The starting design is a nanobody against the lactose phosphotransferase system repressor from Coriobacteriia, and it sits on the target using all three CDRs and part of its framework. Every structure and outcome here is a computer prediction, not a measurement.

Target sequence, which may be one domain of the protein: MITNTIGGAMKSERHQAILNLLKQRHTVTVNGIAQGLGVSSMTVRRDLADLAAEGLITRVHGGAQLPHSAHGTTLSRVHTHDEKRHQNVQQKREAAKLAARYVKPGDSIFMGGGSTLELMCEYLPTRGIRVITNNAPLFSLLADNTEVDLYLIGGTYRRQTRVFTMPSSHNGFFGLTASKAFVSTTGIFGNEVFGSYMDSAMVLADALDRADERYIVTDGEKVGRRDFYAFTTLDRIDAVFINPDTAPDQLEALRSWTTVVTE

Starting nanobody: QLQLVESGGGLVQAGGSMRLSCAASGFADINSVGWHRQAPGKQRELVAKIGPQSTYYDDSVKGRFTISRDNTKNTVYLQMNSLKVEDTAVYYCAAGIIGRDGSDTYWGQGTQVTVSS

Structure prediction before any mutation:
């Protein structure tokens, strides 16, 4: 986007432009912001002070950066499916579109919980595939499509995440195999991929164990976050599908472990 | 023509060692190479994988198996040490390709590894 016309603009417009720069670059200097927005460095310092007071940025020497998720793992546990569904919809949709290109007629796929995979349904082939899922909303989205073989893994229903979960055994698939598994995550930190609940995480781990191709579908807000249960590692994953505007250092961190698909 | 050729399987006593090889030919861009195994009556499982930047080992083989790649020969090896009877299986080499508009997985025909007590 072009933001060089925001000099003298309303405070709210300047603040959004600063946040957009930080999303692209992670760390910006006062001088870099001033040049990019066409405003004085004093104006930038006041804007950064206001944004820091609101908790939207962290001040560093001579500039600002996005807040780190040092305390973020606890917050991800309290979010409901409804709350998560409304967050980062565009970013989730971008990742979902990328992942859907990897589903071809003839494929048998597992799709896990989470709103990102629910969005992925809009982009799947309309016929000639089998979908195995424990995701109740996802099942409902596909239930009337007579051209898709749909298999629901049942069990105990977890209302907060709207998925079904199984006992600890590996027999929830009843001999069915999915050649490709697509799962979402609540956080990726280092090599580890996280979920919020042990019973849900175990279904995802089992699905990944059974698949020939293992995929994570996520958005950039999940990178650098921990949660309670690591259910897999990136070095086991064949690719991560993620929105293209994810910060370059986050993409580089993911690429140190596995293939990252952004286009 | 894309081809994966496994070699190195056979019969070995428990505690012994064996090296499997997977020679890849005709591939332009391999994302990863994995060794999988399937014991009688069980599902095929990933044992070890070598990707662009990292390696993965299943917990059941960690510390005993080592995956490595020789890029000059376009060959991936699985060195298996301290073999156990439960390692008995058909071992398959799989090459994963991640393209712009999709993915493919190519499989070898498998090589039998039998570990006797």
């Amino acid at each position: 986007m072009i933001t060089n016309t925001i000099g003298g603009a309303m405070k709210s417009e300047r603040h959004q432009a600063i946040l957009n720069l930080l999303k692209q670059r992670h760390t910006v200097t006062v001088n870099g912001i001033a040049q990019g927005l066409g405003v004085s460095s004093m104006t930038v310092r006041r804007d950064l002070a206001d944004l820091a007071a609101e908790g939207l940025i962290t001040r560093v020497h001579g500039g600002a950066q996005l807040p780190h998720s040092a305390h973020g793992t606890t917050l991800s546990r309290v979010h409901t499916h409804d709350e998560k569904r409304h967050q980062n919809v565009q970013q989730k949709r971008e990742a979902a579109k990328l992942a859907a290109r990897y589903v071809k007629p003839g494929d048998s796929i597992f799709m896990g919980g989470g709103s990102t995979l629910e969005l992925m349904c809009e982009y799947l082939p309309t016929r000639g595939i089998r979908v195995i899922t424990n995701n109740a909303p996802l099942f409902s989205l596909l239930a009337d499509n007579t051209e898709v073989d749909l298999y629901l893994i049942g069990g105990t229903y977890r209302r907060q995440t709207r998925v079904f979960t199984m006992p600890s055994s590996h027999n929830g698939f009843f001999g069915l195999t999915a050649s490709k598994a697509f799962v979402s995550t609540t956080g990726i930190f280092g090599n580890e991929v996280f979920g919020s609940y042990m019973d849900s995480a175990m279904v995802l781990a089992d699905a990944l164990d059974r698949a020939d191709e293992r995929y994570i579908v996520t958005d950039g807000e999940k990178v650098g976050r921990r949660d309670f249960y690591a259910f897999t590692t990136l070095d086991r994953i064949d690719a991560v599908f993620i929105n293209p505007d994810t910060a370059p250092d986050q993409l580089e961190a993911l690429r140190s472990w596995t293939t990252v698909v952004t286009e | 023509q894309l081809q994966l050729v496994e070699s190195g399987g056979g019969l070995v006593q428990a505690g012994g060692s064996m090296r499997l090889s997977c020679a890849a030919s005709g591939f332009a861009d391999i994302n990863s190479v994995g060794w999988h195994r399937q014991a009688p009556g069980k599902q095929r499982e990933l044992v070890a994988k070598i990707g662009p930047q990292s390696t993965y080992y299943d917990d059941s083989v960690k510390g005993r198996f080592t995956i490595s790649r020789d890029n000059t020969k376009n060959t991936v090896y699985l060195q298996m040490n301290s073999l156990k009877v439960e390692d008995t299986a058909v071992y398959y080499c799989a090459a994963g390709i991640i393209g712009r508009d999709g993915s493919d997985t190519y499989w070898g025909q498998g090589t039998q590894v039998t570990v006797s007590s």

Numbering is sequential along each chain and follows no antibody scheme. CDR3 lies across target Arg101, Tyr102, Glu213 and Tyr215. CDR2 meets target Asp235, Arg236, Ser256 and Trp257, while Asn31 in CDR1 hydrogen bonds to target Thr259 and the backbone of Asp238. From the framework, Arg44 forms a salt bridge with target Asp212, and Trp107 rests against the same residue. All mutations are in the nanobody, and each step is compared with the parent, meaning the best design so far.

Step 1 is Q53T/G99T, and the predicted effect is positive. In CDR2, Gln53 only leans on target Ser256, whereas Thr53 also hydrogen bonds to the backbone of Arg255 and Ser256. In CDR3, Thr99 keeps the backbone hydrogen bond that glycine makes to target Tyr102. Binder Ile98 loses its contact with target Tyr215, and binder Asp101 its salt bridge with target Arg101. A short hydroxyl side chain plausibly suits the target backbone near position 53, but neither mutation is tested alone. Both are carried forward.

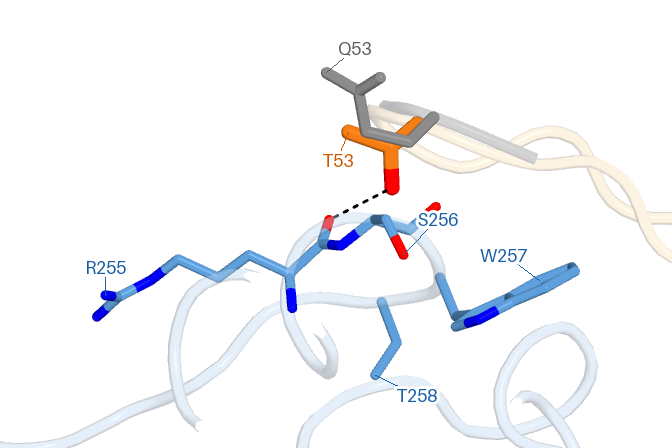
Q53T beside target Arg255, Ser256, Trp257 and Thr258, with the old side chain gray, the new one orange and target residues blue. The close-ups each come from a single predicted structure, whose polar contacts are dashed; some don't hold up in repeat predictions, and the text doesn't count them.

Step 2, P52H/T105K, is predicted to bind far more weakly, with no reliable placement on the target. In the parent, Pro52 in CDR2 just grazes target Thr259, while Thr105 in CDR3 hydrogen bonds to target Glu213 through both backbone and side chain. Lysine may be too long to reproduce that geometry despite its complementary charge, or histidine may disturb CDR2. The parent stays.

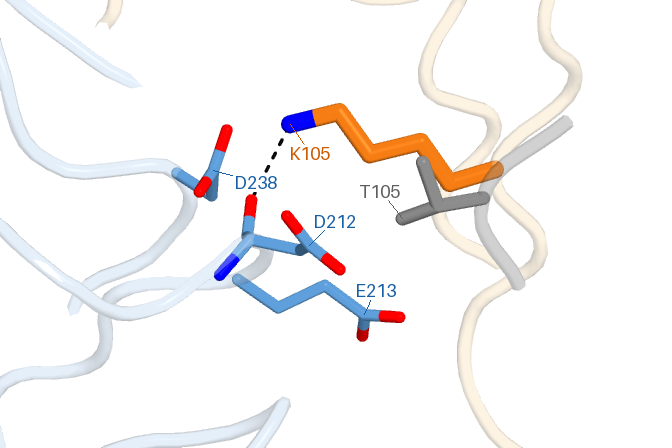
T105K near target Asp212, Glu213 and Asp238.

In step 3, S32R in CDR1 has a strongly negative predicted effect and is dropped. Ser32 is only just in contact with target Asp238, and the variant gives no dependable complex to inspect. Arginine could pair with an aspartate in principle, so lack of room is a plausible explanation.

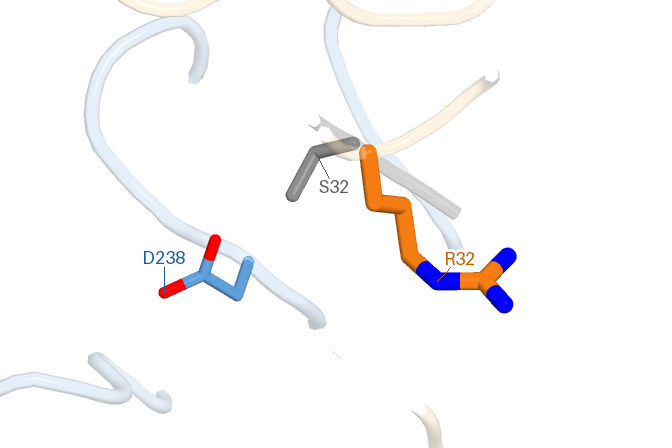
S32R overlaid on the parent's pose, next to target Asp238.

Step 4 makes Y56L in CDR2, and predicted binding is much weaker. Tyr56 lies against target Asp235 and Arg236 and hydrogen bonds to the arginine. The variant cannot be placed with confidence, but leucine lacks both the flat ring and the hydroxyl, which probably suit this charged surface. Tyrosine stays.

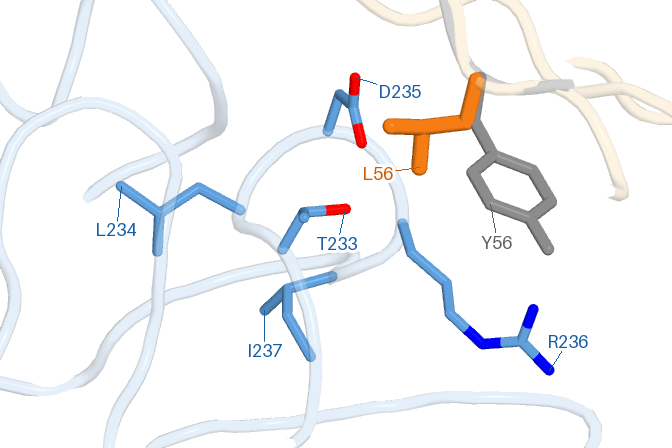
Y56L overlaid on the parent's pose, beside target Thr233 through Ile237.

With G96L in CDR3, step 5 is predicted to bind more tightly. Gly96 makes no consistent target contact, whereas Leu96 settles against target Glu213 and Asp238. Even acidic residues offer carbon atoms to pack against, so leucine likely fills a vacant space. Binder Lys49 also gains hydrogen bonds to the backbone of target Arg236 and Ile237, while binder Asn31 loses its bond to the backbone of target Asp238. This becomes the parent.

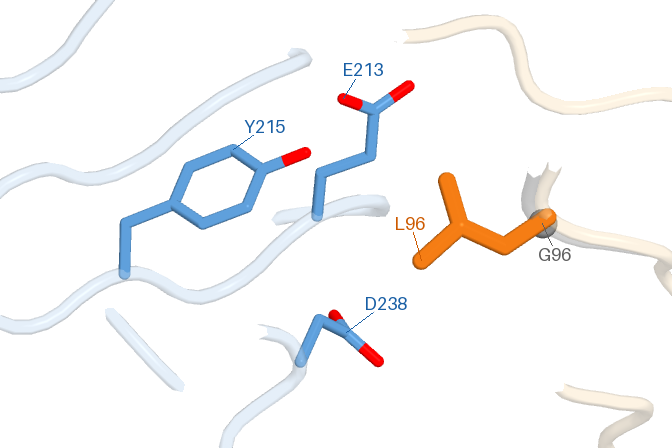
G96L with target Glu213, Tyr215 and Asp238.

Step 6 is N31I in CDR1, with a large negative predicted effect. Asn31 hydrogen bonds to target Thr259, which isoleucine merely brushes. Binder Lys49 also loses its bond to the backbone of target Arg236, and new bonds from binder Ser103 to target Lys180 do not compensate. The polar amide appears to matter, and Asn31 is kept.

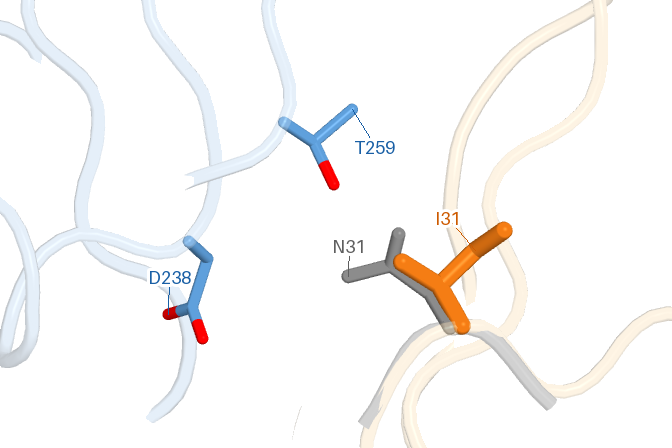
N31I beside target Asp238 and Thr259.

Step 7, S103N in CDR3, is predicted to bind much more weakly and is set aside. Like serine, asparagine contacts target Tyr102 and hydrogen bonds to Glu213 and Tyr215, so its own contacts do not explain the drop. However, binder Leu96 comes away from target Glu213, and binder Thr99 loses its backbone bond to target Tyr102. The larger side chain may be pushing the loop out of position.

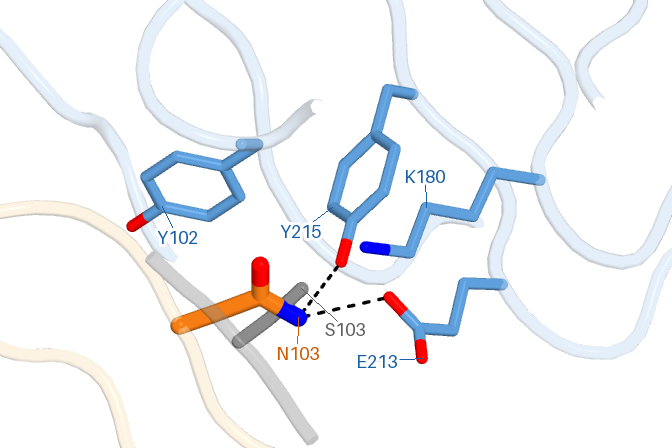
S103N among target Tyr102, Lys180, Glu213 and Tyr215.

For D58Y/L96E in step 8, the predicted effect is strongly negative, and no trustworthy complex emerges. Asp58 in CDR2 has only marginal contact with target Arg236, while Leu96 sits against target Glu213 and Asp238. A glutamate beside those two acids would probably be repelled, although the tyrosine may also contribute. Neither is kept.

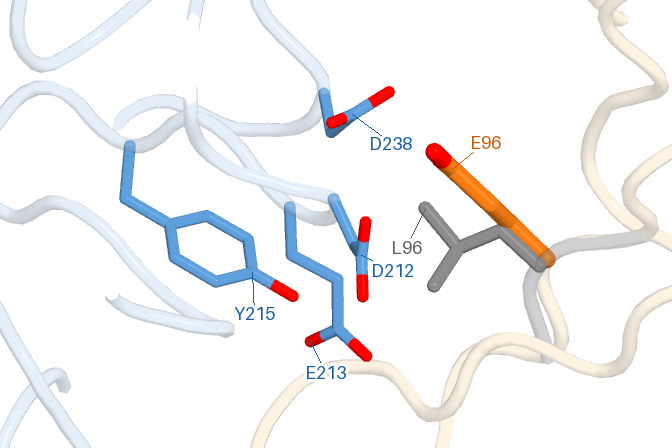
L96E overlaid on the parent's pose, near target Asp212, Glu213, Tyr215 and Asp238.

Step 9, D58L, leaves predicted binding about the same. The faint contact between Asp58 and target Arg236 gives way to no lasting contact, suggesting that this charge contributes little. The parent is retained.

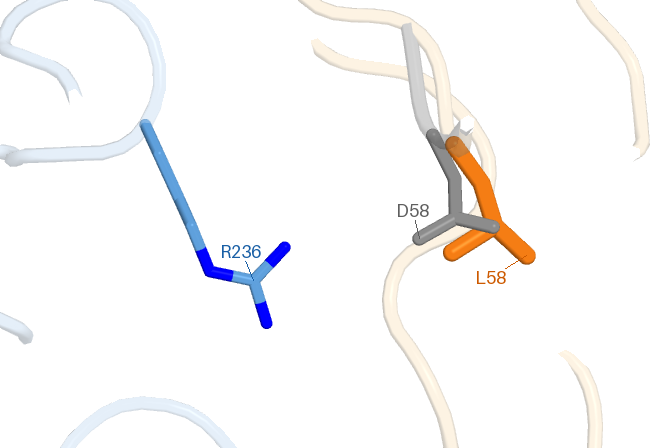
D58L near target Arg236.

Step 10 is L96H, and the predicted effect is neutral. Histidine keeps leucine's packing against target Glu213 and Asp238 and adds both packing and a hydrogen bond with Tyr215. Binder Asn31 regains its bond to the backbone of target Asp238, and binder Arg100 pairs with target Glu263. Against that, binder Lys49 loses a salt bridge with target Asp238 and its bond to the Arg236 backbone. The gains and losses may cancel, and Leu96 remains in the parent.

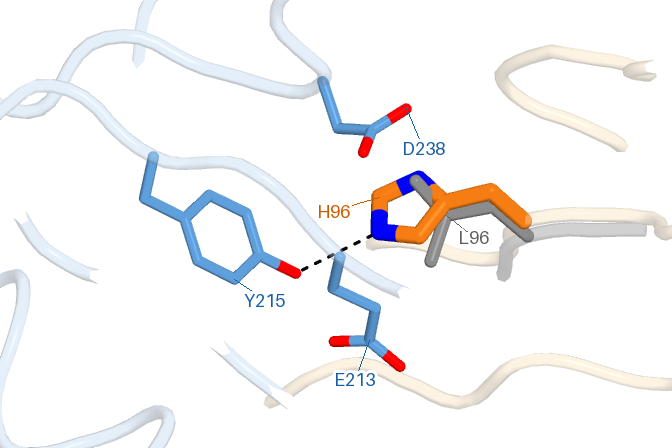
L96H with target Glu213, Tyr215 and Asp238.

In step 11, G102S in CDR3 makes no real difference to predicted binding. Gly102 skims target Arg101, Tyr102 and Lys104, and serine skims only Tyr102. The position seems to tolerate a small side chain without benefiting from it, and the mutation is not carried forward.

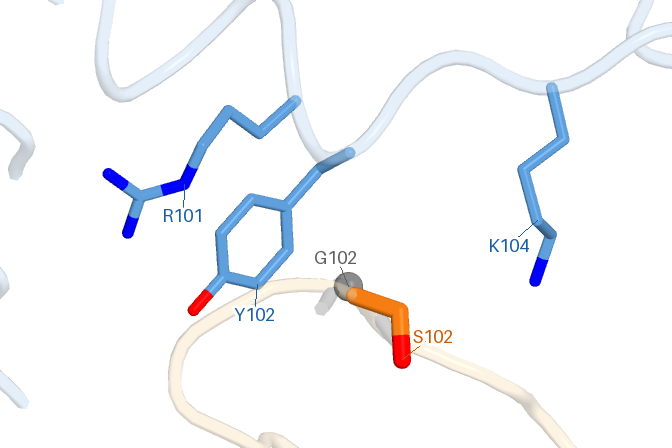
G102S beside target Arg101, Tyr102 and Lys104.

Step 12, Y56N/L96I, is predicted to bind more weakly. Asn56 still contacts target Asp235 and Arg236, but its hydrogen bond goes to the aspartate instead of the arginine. Ile96 has the same partners as leucine, and binder Asn31, Ser32 and Ile98 all gain contacts with target Asp238. Losing the tyrosine is the likelier cause given step 4, though isoleucine's different branching could also matter. The parent stands.

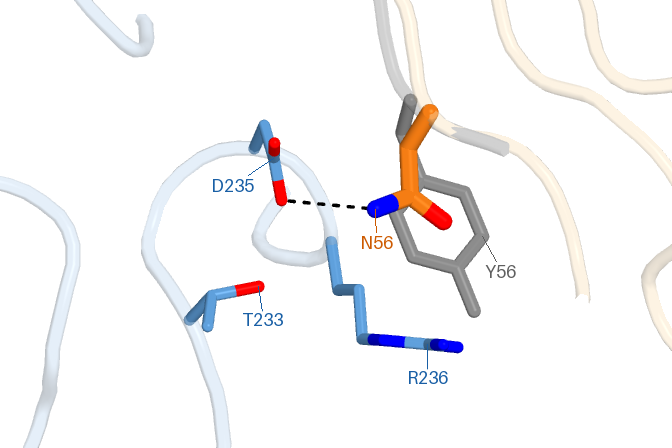
Y56N near target Thr233, Asp235 and Arg236.

Step 13 reverses a CDR3 charge with R100D, and the predicted effect is negative. Arg100 makes a backbone hydrogen bond to target Arg101, whereas Asp100 holds no stable contact. Aspartate might look like a partner for that arginine, but target Glu263 is also nearby and may repel it. Arg100 stays.

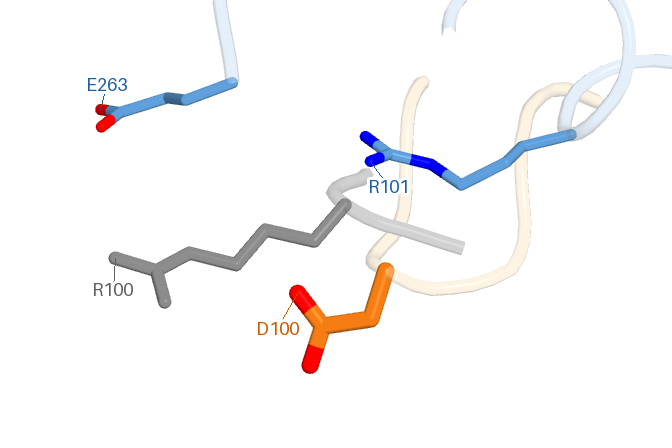
R100D with target Arg101 and Glu263.

L96F, in step 14, is predicted to bind more tightly. Phenylalanine keeps the contacts with target Glu213 and Asp238 and extends to Tyr215, so its ring probably fills the space more fully than leucine. Binder Lys49 loses its bond to the backbone of target Arg236, as it does with His96, but here it keeps the Asp238 salt bridge. That may help explain why the two rings fare differently. Phe96 joins the parent.

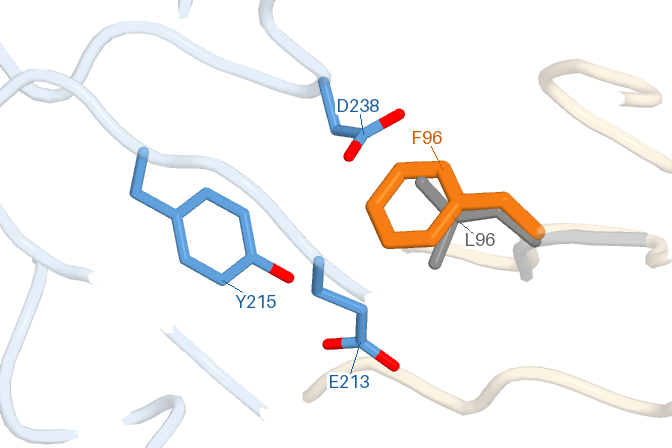
L96F with target Glu213, Tyr215 and Asp238.

Step 15 makes K49N/T53V in CDR2, and predicted binding is far weaker, with no convincing bound arrangement. In the parent, Lys49 hydrogen bonds to the backbone of target Asp235 and Ile237, lies along Arg236 and pairs with Asp238. Asparagine has neither its reach nor its charge. Valine resembles Thr53 in shape but has no hydroxyl to offer the backbone of target Arg255 and Ser256. Either loss could be responsible, and both mutations are discarded.

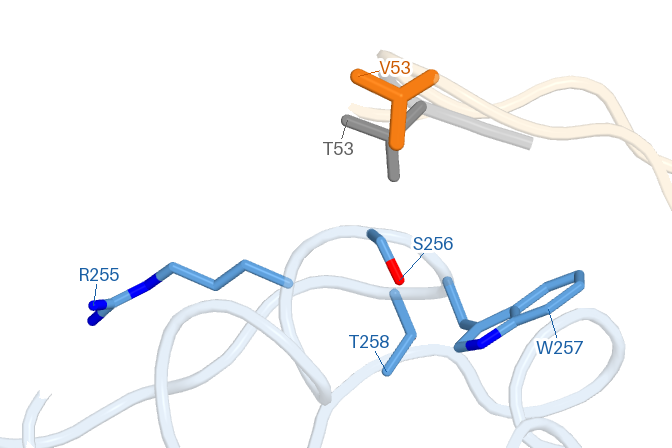
T53V overlaid on the parent's pose, beside target Arg255, Ser256, Trp257 and Thr258.

With T53R/D104A in step 16, predicted binding is essentially unchanged. Arg53 gives up threonine's hydrogen bonds but lies against target Arg255 and Ser256 and forms a salt bridge with Glu252, possibly an even trade. Position 104 in CDR3 hardly reaches target Glu213 as either aspartate or alanine. The parent is kept.

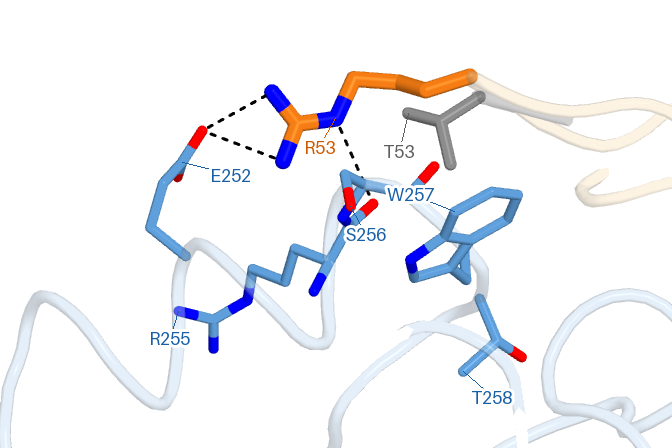
T53R near target Glu252 and Arg255 through Thr258.

The best design overall is the one from step 14, which carries Q53T/G96F/G99T relative to the start. It is predicted to bind far more tightly than the starting nanobody, and its interface is modelled with confidence.

Final sequence: QLQLVESGGGLVQAGGSMRLSCAASGFADINSVGWHRQAPGKQRELVAKIGPTSTYYDDSVKGRFTISRDNTKNTVYLQMNSLKVEDTAVYYCAAFIITRDGSDTYWGQGTQVTVSS

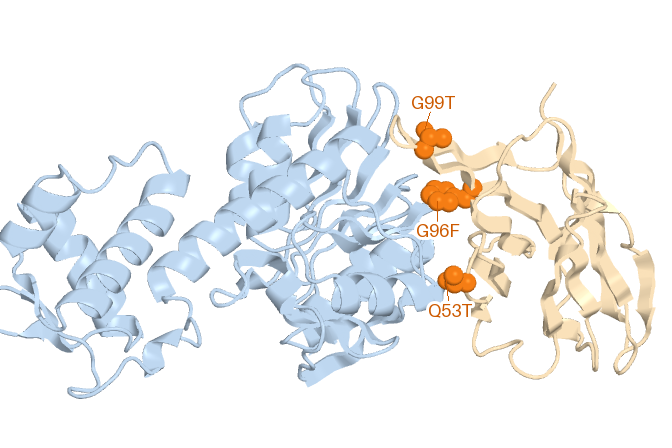
The whole final complex, with the target pale blue, the binder pale orange and the side chains that differ from the start as orange spheres.

Against this target, the predictions favor a binder that combines closely fitted polar contacts with one well-filled space. That space lies at binder position 96, against target Glu213, Tyr215 and Asp238, where phenylalanine does best, leucine and histidine follow, and glycine trails them. Single mutations support keeping the amide of Asn31 for target Thr259, the ring and hydroxyl of Tyr56 for target Asp235 and Arg236, and the small Ser103 for target Glu213 and Tyr215. They also support Arg100, which pairs with target Glu263 in the final complex. The long, positive Lys49 and the threonines at 53, 99 and 105 belong to the favored interface too, though their evidence comes from paired mutations, and arginine appears acceptable at 53. Binder positions 58, 102 and 104 look more forgiving.

The predictions disfavor larger side chains at binder positions 32 and 103, aliphatic replacements at 31 and 56, and acids at 100 and probably 96. An opposite charge nearby on the target is not enough to justify a mutation, since the new side chain also has to fit.